How do you grip a surface whose side chains are mostly greasy, and whose hydrogen-bonding groups often belong to the backbone? That is the problem at this site on a triacylglycerol lipase from Actinomycetes. Our candidate is a helical minibinder of 87 residues. Every structure and binding effect here is computed, and none is measured.

Our target: MKLSRRMTLAAAVASSLAVTTGATSALAQDAATGYVALGDSYSSGLGSGDYGDSGDCKRSSKAYAQQWASANSPSSFDFTACSGAVTDDVLSSQLGPLSDSTGLVSISIGGNDAGFADTMQACVLQGEDVCLEKIDEAKSYVSGTLPGKLDSVYNAISDKAPAAKVVVMGYPRIYKLDGECSVGISEKSREAINSASDTLNDTIAKRAADHGFSFGDVRDAFTGHEICSGDAWLHSVTVPIGESYHPTETGQTSGYLPVLEANS

Our starting design: SSFKKFFKYFDEALNDIELAEKLLDELLKEANEKQKENIYEVFIQLMAVALEKKGFSKEEIKEKIKEKIKKYPDMKEYFELYEDYLD

The binder's helices 1 and 3 face two stretches of the lipase, one around L125 and another running from V237 to I241. Every residue we meet numbered above 100 is the target's, and the rest are the binder's. Each step mutates the best design so far and is compared with it.

## Step 1: F7->H

We begin with F7->H in helix 1, where the phenylalanine lies against the lipase's Q121, L125 and I241. The predicted effect on binding is a reduction, so F7 stays. Of those partners, histidine keeps only I241. Its smaller, more polar ring probably bridges the two hydrophobic stretches less well.

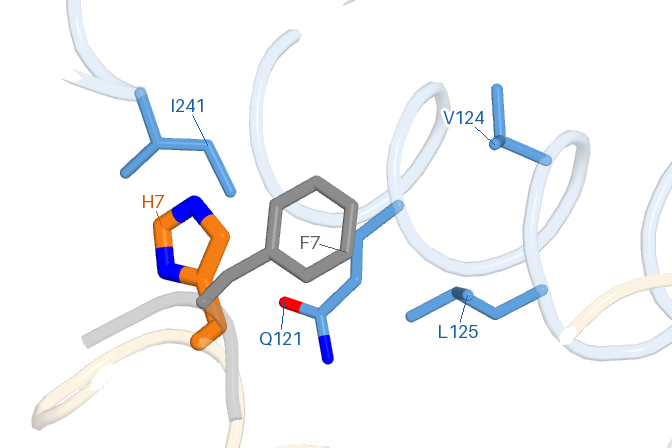
F7->H, with the old side chain in gray, the new one in orange, and target residues Q121, V124, L125 and I241 in blue. In every panel, a dashed line is a polar contact in that particular model; some don't hold up in repeat predictions, and the text doesn't count them.

## Step 2: K4->N + Q35->T

K4, in helix 1, forms a salt bridge with the target's D118, while Q35, in helix 3, rests on Q126 and hydrogen-bonds to its backbone. For this binder, K4->N + Q35->T is predicted to hinder binding, and we drop it. N4 only grazes Q121, and T35 touches Q126 without the hydrogen bond. Either lost polar interaction could be responsible.

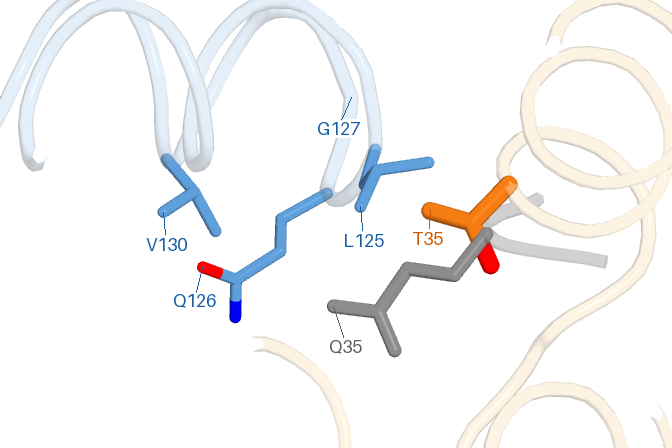
Q35->T beside target residues L125, Q126 and G127.

## Step 3: F7->L + Q45->F

Now leucine replaces the ring lying on Q121, L125 and I241, and phenylalanine replaces a helix 3 glutamine that brushes S236 and V237. Following these mutations, the target is expected to be bound far worse, and neither is kept. The model cannot place the binder reliably, so we have no new contacts to interpret.

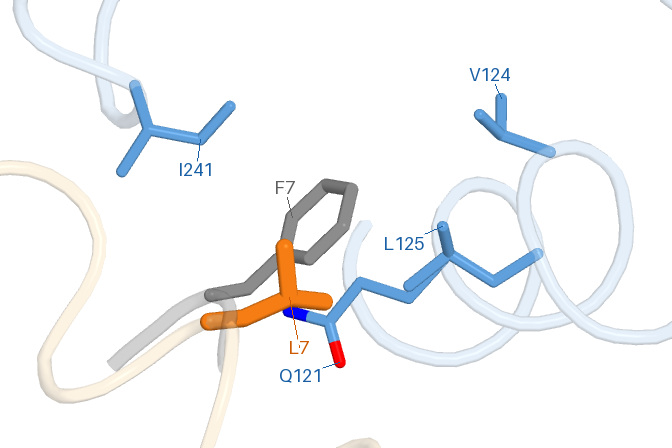
F7->L among target residues Q121, V124, L125 and I241.

## Step 4: K34->E

K34->E reverses the charge of a helix 3 residue with no lasting target contact. The prediction is a binder likely tighter than the best design so far, and we carry it forward. E34 settles against the lipase's G127 and hydrogen-bonds to the backbone of E128. A carboxylate can accept a bond from a backbone amide, which lysine cannot, and that plausibly explains the gain.

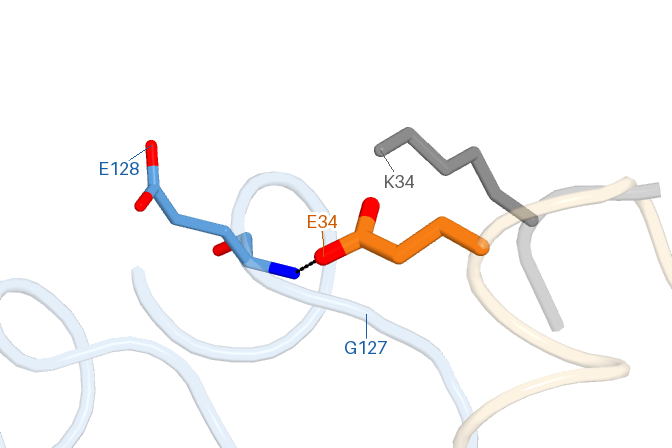
K34->E beside target residues G127 and E128.

## Step 5: F3->Y + Y85->K

F3, in helix 1, leans on L125 and Q126, and Y85, in helix 5, just reaches S182. For F3->Y + Y85->K, the computation gives tighter binding, so both mutations stay. Y3 keeps the same partners, and K85 skims the target from E180 to S182. Elsewhere, F10 gains I241 and E41 gains V183, though K4 loses its salt bridge. The added packing may help, but we cannot credit either mutation alone.

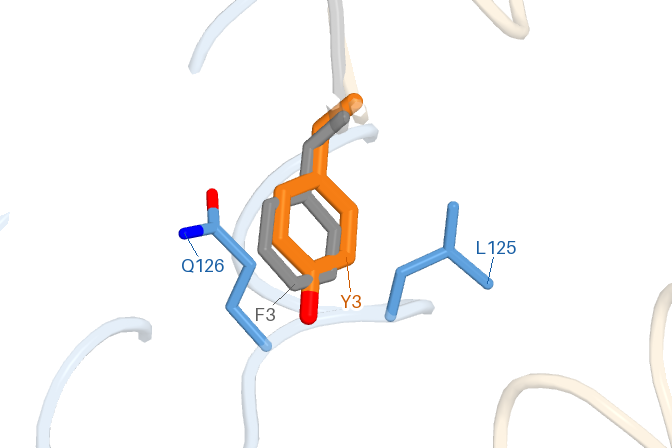
F3->Y with target residues L125 and Q126.

## Step 6: D11->K + L14->H

Both mutations fall in helix 1, where D11 contacts P240 and I241 and hydrogen-bonds to the I241 backbone, and L14 covers V239. Their modelled effect is a large reduction in binding, and we discard them. K11 hardly reaches I241, H14 holds nothing steadily, and helix 3 loses packing on V237 and T238. Removing a hydrogen-bond acceptor and a hydrophobic contact together probably unsettles the grip on this stretch.

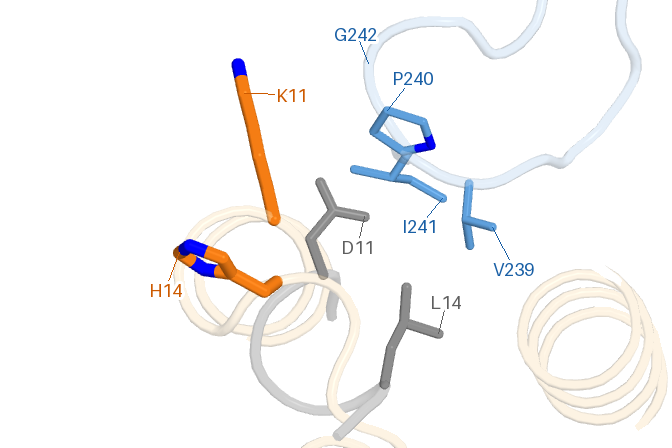
D11->K + L14->H near target residues V239, P240 and I241.

## Step 7: L46->M

L46, in helix 3, sits against the lipase's V237 and T238. In the prediction, L46->M hinders binding, so leucine remains. Methionine trades T238 for I241, while E41 loses its packing on V183 and Q45 on V237. Both side chains are hydrophobic, which suggests that leucine's branched shape matters here.

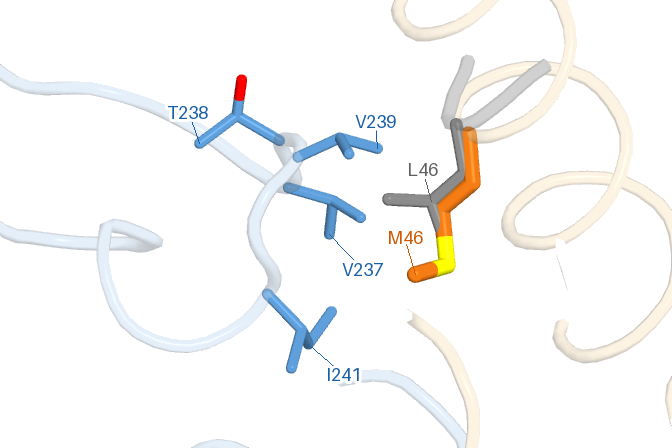
L46->M facing target residues V237, T238 and I241.

## Step 8: K29->E + E41->T

K29 lies in a loop without a steady target partner, and E41, in helix 3, touches V183 and hydrogen-bonds to the G184 backbone. Following K29->E + E41->T, the target is expected to be bound better, and we adopt both. E29 still has no partner, and T41 gives up the hydrogen bond but fits against V183 and G184. A compact, uncharged residue may suit this target loop, though the charge reversal at 29 could also contribute.

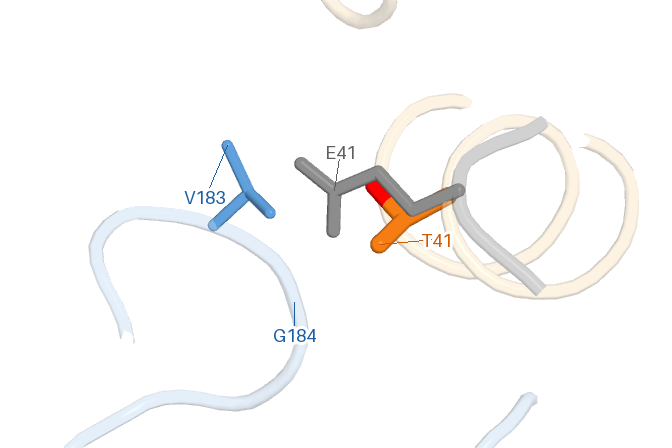
E41->T next to target residues V183 and G184.

## Step 9: L14->I + V49->Q

Here we change L14, which rests on V239, and helix 3's V49, which rests on T238. The model calls this binder likely looser, so we leave it behind. I14 still meets V239, and Q49 swaps packing for a hydrogen bond to T238. Perhaps that bond does not repay the lost packing, or perhaps isoleucine fits its helix less well.

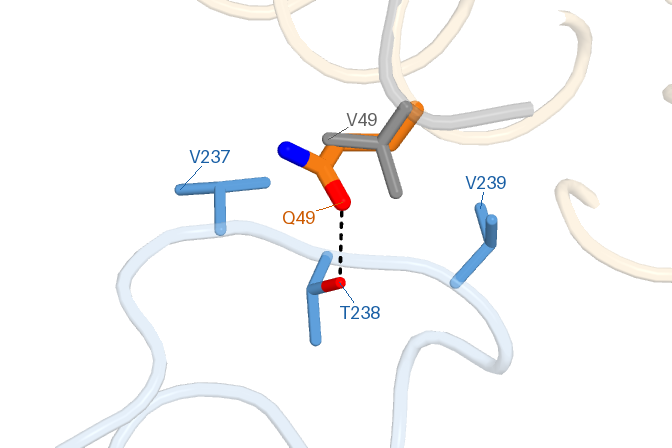
V49->Q alongside target residues V237, T238 and V239.

## Step 10: I39->T + D84->E

I39, in helix 3, only brushes L125, and D84, in helix 5, has no stable contact with the lipase. The computed result for I39->T + D84->E is tighter binding, and both go forward. Neither position changes its contacts, so there is no direct explanation. F6 now meets L125 and A50 meets V239, which may reflect a small shift in how the binder sits.

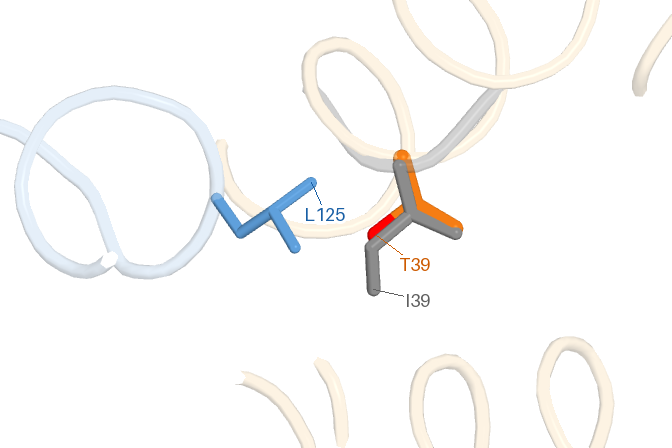
I39->T near target residue L125.

## Step 11: F7->L + V49->R

F7 by now touches Q121, V124, L125 and I241, and V49 still lies on T238. The predicted effect of F7->L + V49->R is a large loss of binding, and we keep neither. R49 holds on to T238, but L7 misses V124. Y3 also loses the hold it has acquired on D118 and Q121, including a hydrogen bond to D118. Every replacement of F7 so far has fared worse, pointing to its large ring, although leucine never appears alone and arginine may share the blame.

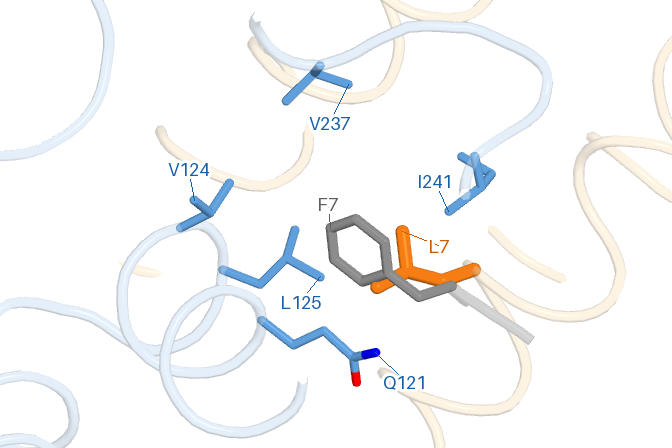
F7->L with target residues Q121, V124, L125, V237 and I241.

## Step 12: V49->Q + A50->G

These helix 3 neighbours contact the target's T238 and V239, respectively. For this binder, the pair of mutations is predicted to be roughly neutral, and it is not adopted. Q49 now packs against T238 while hydrogen-bonding to it and to the V237 backbone, whereas G50 scarcely reaches V239. Gains and losses may cancel, so glutamine seems tolerable at 49 in this setting.

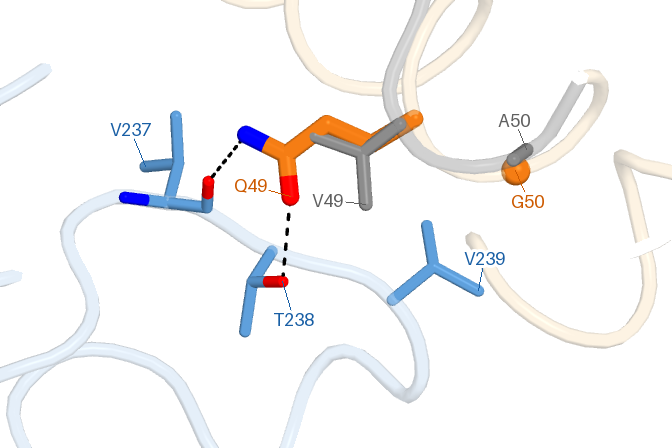
V49->Q + A50->G beside target residues V237, T238 and V239.

## Step 13: E34->I + K53->M

Both of these helix 3 residues hydrogen-bond to the lipase's backbone, E34 at E128 and K53 at V239. With E34->I + K53->M, we expect the target to be bound far worse, so the charged residues stay. I34 merely grazes G127, and M53 lies against V239 without the bond. Losing these polar anchors is the likely cause, though we cannot divide the cost between them.

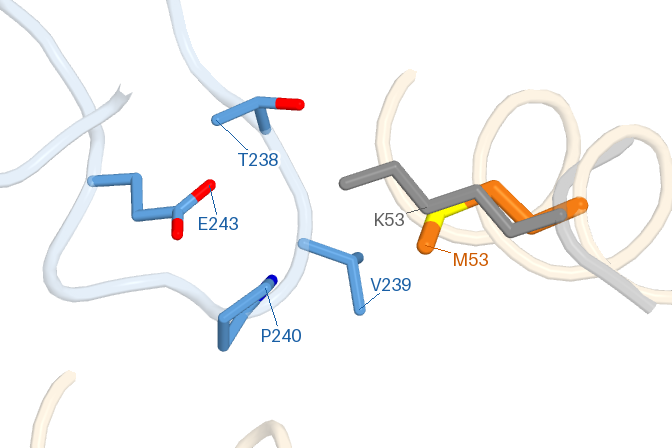
K53->M among target residues T238, V239, P240 and E243.

## Step 14: L14->V + L86->I

L14 covers V239, while L86, in helix 5, makes no consistent target contact. With L14->V + L86->I, modelled binding is about on par with the best design so far, which we retain. V14 only just reaches V239, and I86 remains unengaged. Close packing at position 14 therefore appears dispensable.

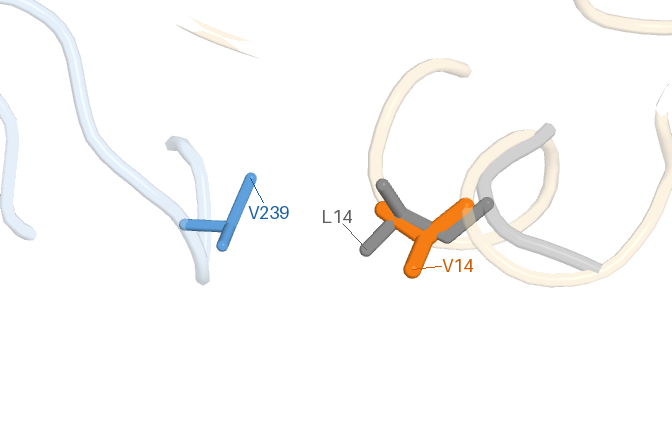
L14->V next to target residue V239.

## Step 15: A48->G + D87->N

Neither A48, in helix 3, nor D87, at the binder's tail, touches the lipase steadily. Computed binding for A48->G + D87->N is essentially unaltered, and we do not take it up. The new residues find no partners either, which is probably why so little changes.

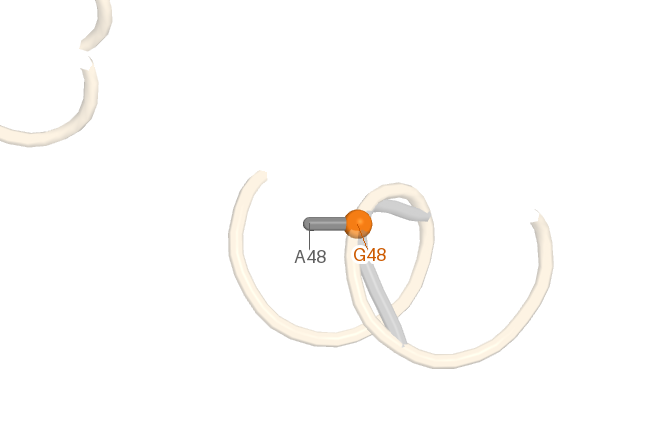
A48->G, with no target residue close enough to draw.

## What this target wants

The best design overall carries F3->Y + K29->E + K34->E + I39->T + E41->T + D84->E + Y85->K. It is predicted to bind far better than the start, with a confidently modelled interface.

Its sequence: SSYKKFFKYFDEALNDIELAEKLLDELLEEANEEQKENTYTVFIQLMAVALEKKGFSKEEIKEKIKEKIKKYPDMKEYFELYEEKLD

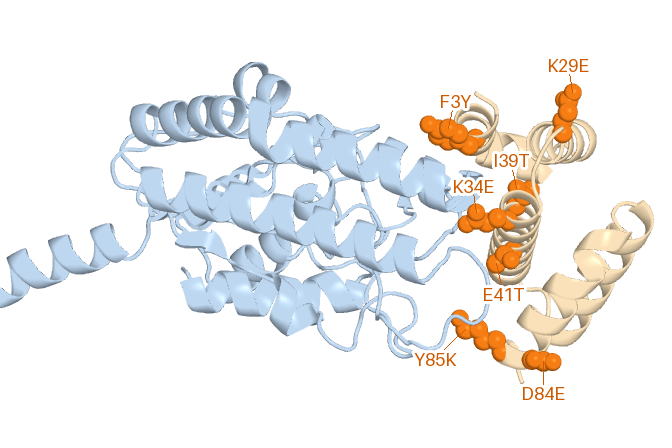
The final complex, with the target in pale blue, the binder in pale orange, and side chains that differ from the start as orange spheres.

The predictions favor a well-fitted hydrophobic centre. That means phenylalanine at binder position 7, spanning the target's L125 and I241, and leucine at 46, against V237 and T238. Y3, F6, F10, V42 and V49 extend that packing, and a small, neutral T41 meets the loop at V183 and G184.

Around this centre, they favor side chains that hydrogen-bond to the lipase's backbone: D11 to I241, E34 to E128, Q35 to Q126 and K53 to V239. Of these, only E34 has its benefit isolated by a single mutation. Y3 and K4 add polar contacts to D118.

Positions 14, 48, 86 and 87 appear to allow some change. What the predictions discourage is shrinking F7, exchanging L46 for methionine, or replacing the backbone-binding residues with side chains that cannot make the same bonds, even on a surface this greasy.